# Substitutions in a nanobody modelled against an RNase H type-1 domain-containing protein

The target was an RNase H type-1 domain-containing protein from Sphingomonadales.

Target sequence: MVAALAQRSLRLSRLKVYFDGGLRPEGMETAVVIRGEAHVRRDLGPGTSMDAEWLALLHAVALTRAIGWDAVVLIGDSAAVVAQANGVVRARGGDARHHAAFVEATAGQGPRVRYVKRAQNLAGGALARLHER

Starting nanobody, numbered sequentially along the chain: QVQLQESGGGLVQPGGSLRLSCTASESIKSLYWVGWYRQISGKERELVARIYFPPDIIDYSDSVKGRFTITRDNTKNTVYLQMNSLKRGDTAVYYCNALKFTPVGLVDIWGQGTQVTVSS

This is the structural model for those sequences.
Amino acid sequence: MVAALAQRSLRLSRLKVYFDGGLRPEGMETAVVIRGEAHVRRDLGPGTSMDAEWLALLHAVALTRAIGWDAVVLIGDSAAVVAQANGVVRARGGDARHHAAFVEATAGQGPRVRYVKRAQNLAGGALARLHER
Amino acid sequence: QVQLQESGGGLVQPGGSLRLSCTASESIKSLYWVGWYRQISGKERELVARIYFPPDIIDYSDSVKGRFTITRDNTKNTVYLQMNSLKRGDTAVYYCNALKFTPVGLVDIWGQGTQVTVSS
């Protein structure tokens, strides 16, 4: 009884993986937080803040492939990127190339992508801490 | 570890042409983008042209549209930048750049740079 209930609870839980993109004078940067560990890339060249957010999502897709995408949820604070990734809003212009890469990388069977407010995005905190020095 | 080797830079007169090459140490089909950036003396590095995979979507900076063409040859693992109608303002160090998604994260790769000088 207890083991069966614990097993059902574990099957309903997904690992929360946070992603955030940033744009600095030195270039774009991304952070992905998995199990409290920050995975950061910096100096990714020029682009827009939307480019950086998409790169962060794609970064999270890559990092979570080995975990299994049905066991994770990717969480970001760009309503536009989340809506485009979920097919709610059509990606246009430059964002279309990022969306195409997302579809190709996941073969249409990728992880859930969910929105949170900026204050609740752990990946945003990781990027902010890099620049407090 | 992916490495990039640039070639084809040099001295050319205004209105002339050059072709830059960037050869990767492994298949370019595995890369998210390959592109060219340049650094004009006294300025920050800026995008010139970038090709994404997939699909092959190409971004050009406004200053080079219609004059520069980026192409790739998968069999040679090489990306080319054909630079036509060169102007003195195109004088810069040109860098090849690639981005790769791996199971352990993003890998950002830069070449060493090749000098292009447009002077009469």

All structures and effects described here were predicted by computation, and none was measured experimentally.

## 1. L to F at position 106

Substituting L to F at position 106, in the binder's CDR3, had a negative predicted effect. The leucine had rested against target T30, R41 and H59, with backbone hydrogen bonds to R41 and H59. The variant could not be placed reliably on the target, perhaps because a rigid aromatic ring fitted this site poorly.

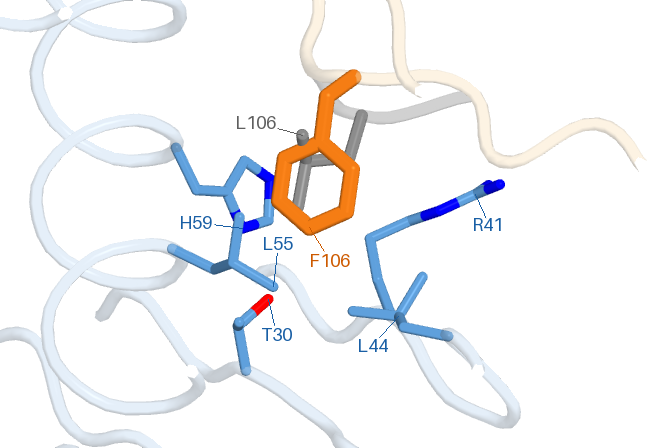
L to F at position 106, with the old side chain in gray, the new one in orange and target residues, including T30, R41 and H59, in blue. These views use one predicted model apiece and draw its polar contacts as dashes; the text goes by what most predictions agree on, which may be fewer bonds.

## 2. F to N at position 101

The predicted effect of F to N at position 101, in CDR3, was negative. The phenylalanine had covered the helical target residues L58 and H59, and no dependable complex emerged without it. A small polar amide probably could not replace that nonpolar surface.

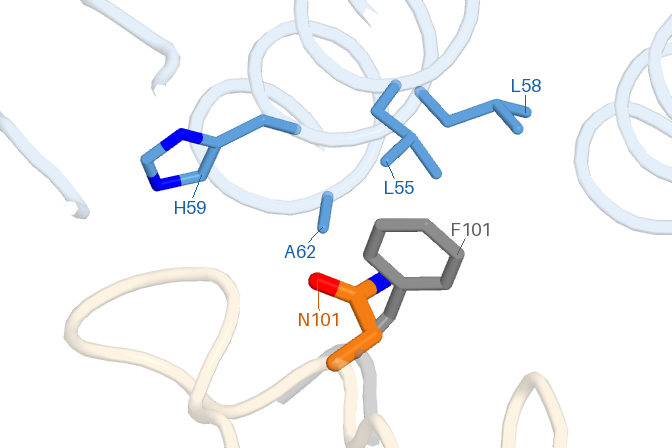
F to N at position 101, overlaid on the earlier pose beside target L58 and H59.

## 3. L to S at position 106

For L to S at position 106, the predicted effect was negative, and the binding mode became uncertain. Serine can form the same backbone hydrogen bonds as leucine, so the likelier loss was side-chain contact with target T30, R41 and H59.

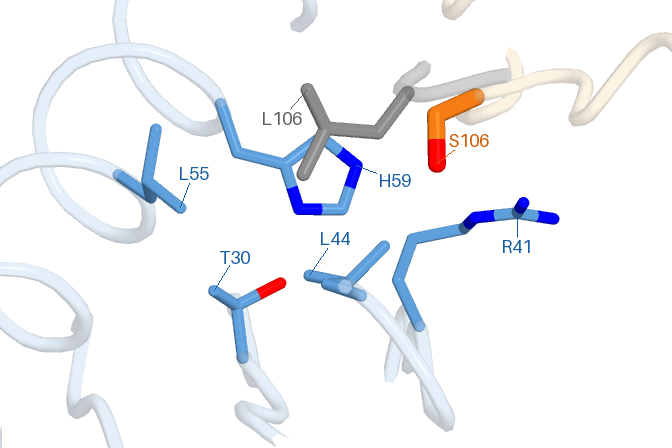
L to S at position 106, near target T30, R41 and H59.

## 4. W to L at position 33

In CDR1, W to L at position 33 gave a negative predicted effect. The broad indole had lain against target M28 and L55, whereas the variant had no convincing placement. Leucine is also hydrophobic, but may have been too small to span this patch. The starting sequence remained the working design.

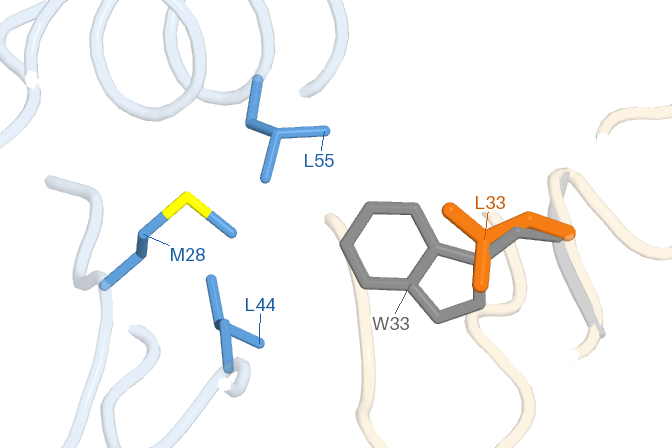
W to L at position 33, superimposed on the earlier pose with target M28, L44 and L55.

## 5. I to A at position 57

The substitution I to A at position 57, in CDR2, had a positive predicted effect and entered the working design. Both side chains touched target R97, so the contacts did not explain the gain. The extra bulk of isoleucine was apparently unnecessary beside this arginine.

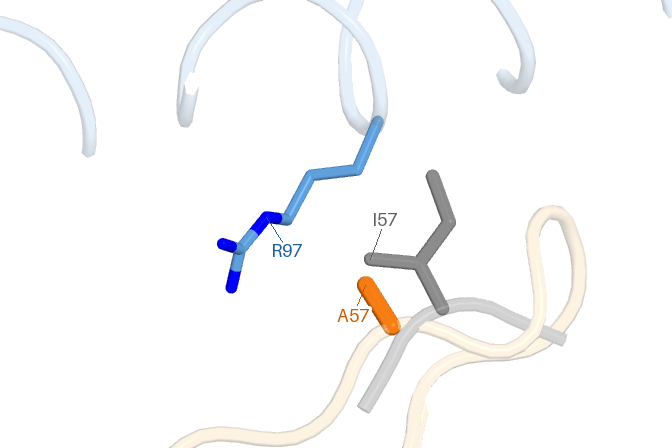
I to A at position 57, beside target R97.

## 6. I to T at position 58

With I to T at position 58, also in CDR2, the predicted effect was strongly negative. The isoleucine had made no persistent contact with the target, yet the variant yielded no reliable complex. The cause may have been indirect, such as poorer support for CDR2 from a smaller, more polar residue.

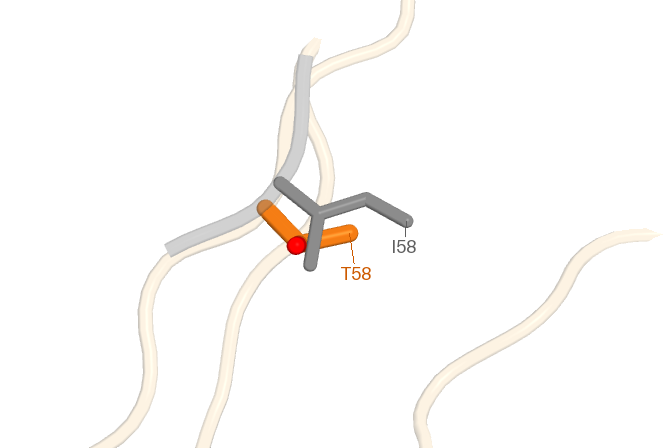
I to T at position 58, with no target residue near enough to be drawn.

## 7. R to W at position 50

Changing R to W at position 50, in CDR2, produced a large negative predicted effect. The arginine had formed a hydrogen bond to the backbone of target P46, in a loop. With tryptophan the binder's placement was unresolved, possibly because the rigid ring could not adapt to the loop as a flexible arginine could.

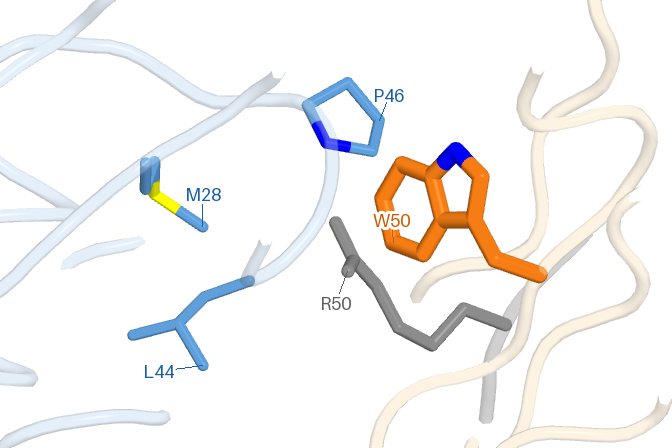
R to W at position 50, with target M28, L44 and P46.

## 8. G to T at position 105

The predicted effect of G to T at position 105, in CDR3, was strongly negative. The glycine had only grazed target H59, A62 and L63, and the variant gave no trustworthy arrangement. A branched side chain may have crowded this helix, or disfavored a loop conformation accessible to glycine.

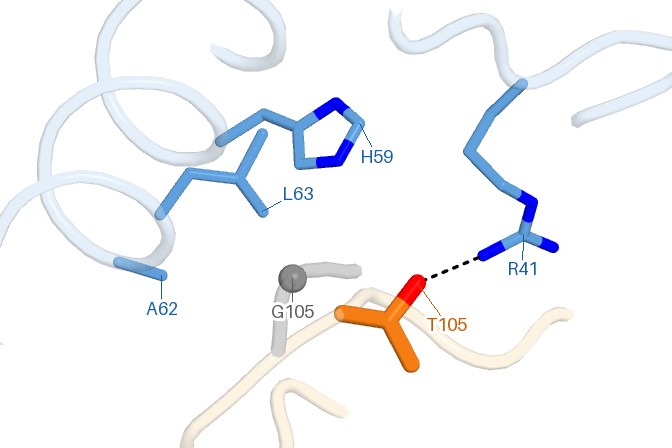
G to T at position 105, near target H59, A62 and L63.

## 9. Y to N at position 52

In CDR2, Y to N at position 52 had a strongly negative predicted effect. In the working design the tyrosine lay against target R97, and aromatic rings generally pair well with arginine's flat, charged group. Asparagine presumably lacked the necessary reach and surface, although the modelled complex was too uncertain to show this.

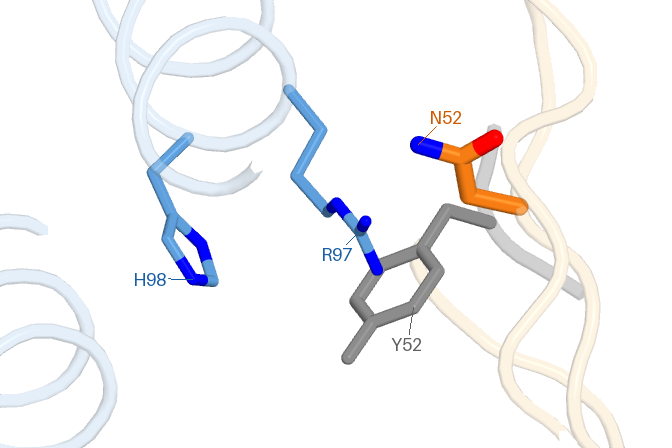
Y to N at position 52, overlaid on the earlier pose with target R97 and H98.

## 10. D to F at position 108

Substituting D to F at position 108, in CDR3, had a large positive predicted effect, and F108 joined A57 in the working design. Both the old and new residues contacted target L44, but a nonpolar ring probably suited that leucine better than a carboxylate, which is costly to shield from water.

The interface also shifted elsewhere. Binder P55 gained contact with target A100, and binder L99 with target L55. Meanwhile binder Y37 lost contact with target G45, binder L47 parted from target P46, and the hydrogen bond from binder R50 to that proline's backbone disappeared. The benefit may therefore have reflected closer seating against the target's helices as well as local chemistry.

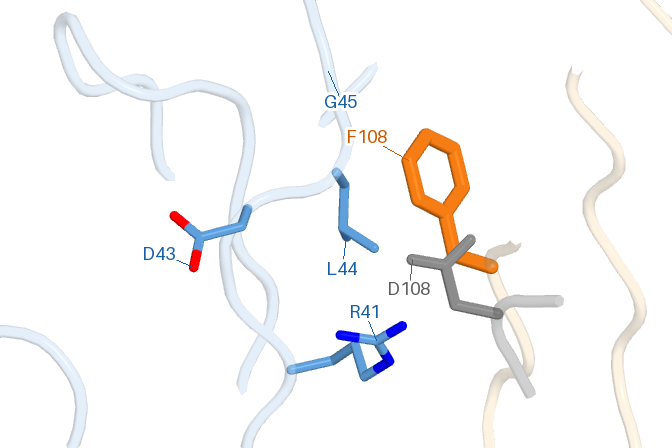
D to F at position 108, beside target R41, D43, L44 and G45.

## 11. Y to Q at position 52

For Y to Q at position 52, the predicted effect was strongly negative. The tyrosine's contact with target R97 gave way to a hydrogen bond from glutamine to target H98. Binder W33 gained contact with target M28, and binder L47 and R50 recovered their interactions with target P46. However, binder P54 and P55 separated from target E104 and A100, respectively, and the salt bridge between binder D59 and target R97 broke. The ring thus appeared to hold CDR2 against this helix, a role for which the new contacts did not compensate.

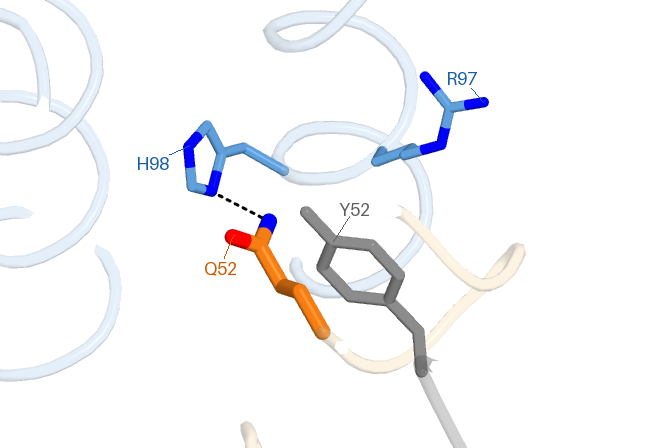
Y to Q at position 52, next to target R97 and H98.

## 12. L to F at position 106

Repeated in the design carrying A57 and F108, L to F at position 106 had a strongly negative predicted effect. Here the leucine had touched target R41, L44 and H59, with a backbone hydrogen bond to R41. Phenylalanine again left the binding mode undefined, suggesting that the shifted interface still could not accommodate its ring.

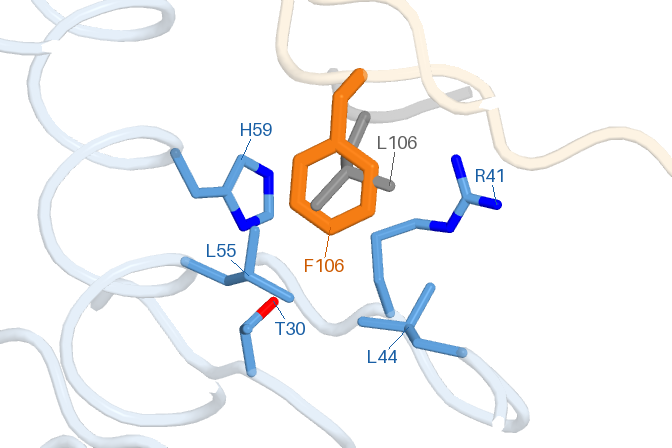
L to F at position 106, among target R41, L44 and H59.

## 13. F to H at position 108

The variant with F to H at position 108 showed a large negative predicted effect. Phenylalanine had leaned on target L44, whereas histidine gave no credible complex. Together with the poorer result for the original aspartate, this suggested that the site favored hydrophobicity and that a ring alone was insufficient.

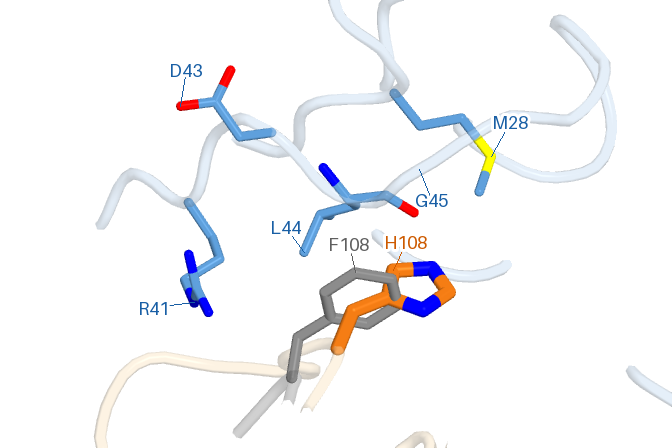
F to H at position 108, superimposed on the earlier pose near target D43, L44 and G45.

## 14. L to I at position 106

The predicted effect of L to I at position 106 was positive, and the working design took up this substitution. Isoleucine kept the contacts with target R41, L44 and H59, though not the backbone hydrogen bond to R41, while binder F108 gained contact with target D43. Unlike phenylalanine or serine, it preserved leucine's size and aliphatic character, and its different branching may have helped CDR3 settle against the target loop.

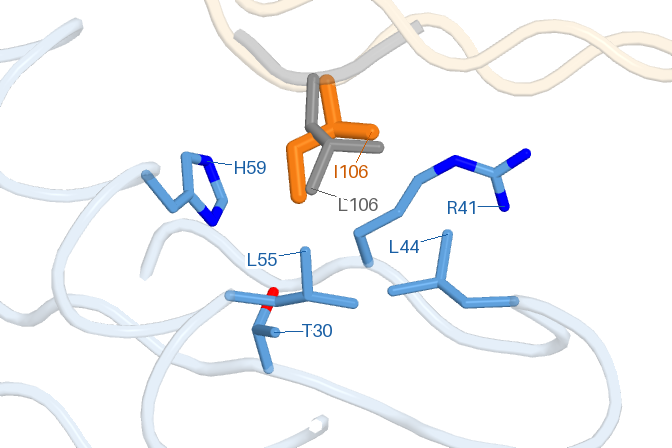
L to I at position 106, among target R41, L44 and H59.

## 15. F to S at position 101

Changing F to S at position 101 gave a strongly negative predicted effect. The ring had still covered target L58 and H59, and with serine the binder could not be positioned with confidence. As with asparagine, a small polar residue seemed unable to fill this site.

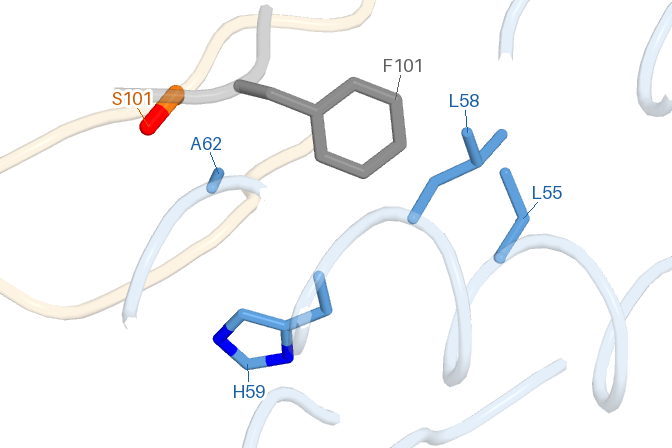
F to S at position 101, overlaid on the earlier pose with target L58 and H59.

## 16. Y to E at position 32

In CDR1, Y to E at position 32 had a large negative predicted effect. The tyrosine had nestled among target L55, L58, H98 and A101 and formed a hydrogen bond to H98. Glutamate produced no dependable placement, plausibly because it removed the ring and brought a very polar group into a largely nonpolar site.

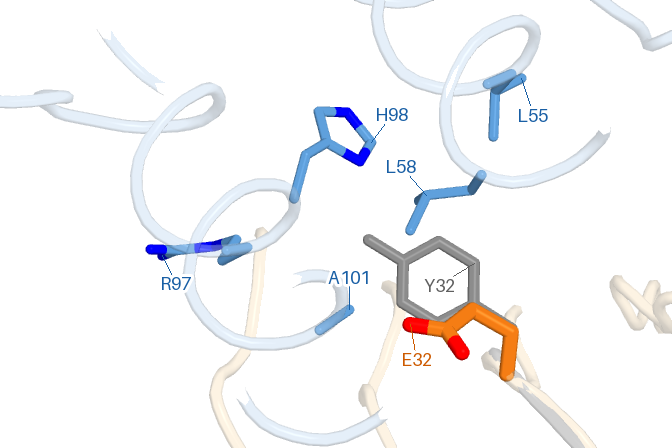
Y to E at position 32, with target L55, L58, H98 and A101.

## 17. Y to Q at position 32

With Y to Q at position 32, the predicted effect was strongly negative. No reliable interface replaced the tyrosine's contacts with target L55, L58, H98 and A101. Since glutamine is neutral, loss of the phenolic ring explained both variants at this position better than charge alone.

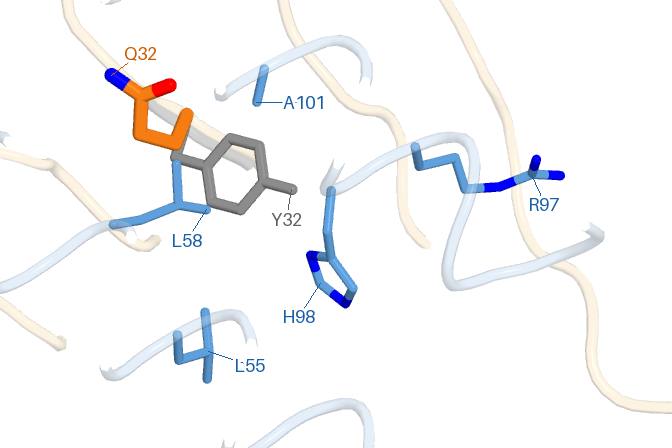
Y to Q at position 32, with target L55, L58, H98 and A101.

## The resulting design and the target's preferences

The best design combined I to A at position 57, D to F at position 108 and L to I at position 106. Relative to the start, their joint predicted effect was strongly positive, and the interface was modelled with confidence.

Final sequence: QVQLQESGGGLVQPGGSLRLSCTASESIKSLYWVGWYRQISGKERELVARIYFPPDAIDYSDSVKGRFTITRDNTKNTVYLQMNSLKRGDTAVYYCNALKFTPVGIVFIWGQGTQVTVSS

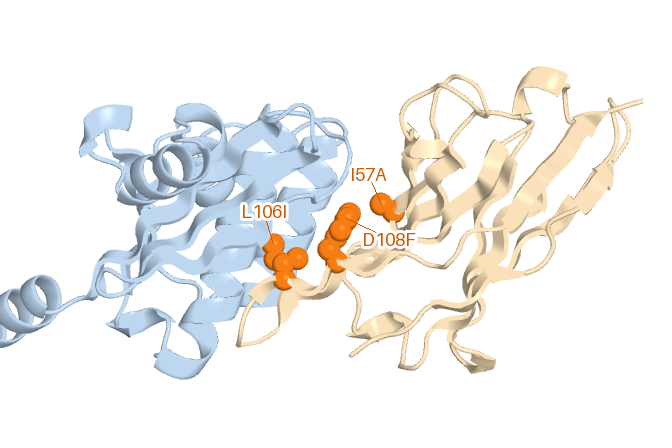
The whole final complex, with the target in pale blue, the binder in pale orange and the side chains that differ from the start as orange spheres.

The predictions favored large aromatic residues against the target's helices: binder Y32 among target L55, L58, H98 and A101, binder W33 on target L55, and binder F101 on target L58 and H59. Around target R97, they favored the binder's ring at position 52 and a small residue at position 57, accompanied in the final model by a salt bridge from binder D59 and a backbone hydrogen bond from binder I58. Along target R41 to G45, they favored a medium-sized aliphatic residue at binder position 106, with isoleucine the best tested, and a nonpolar ring at position 108, where the final model also showed a backbone hydrogen bond to target R41.

The predictions disfavored polar replacements at binder positions 32, 52, 58, 101, 106 and 108, leucine at 33, and bulky rings at 50 and 106. They also favored keeping binder G105 and I58, which did not tolerate threonine despite having little or no contact with the target when tested.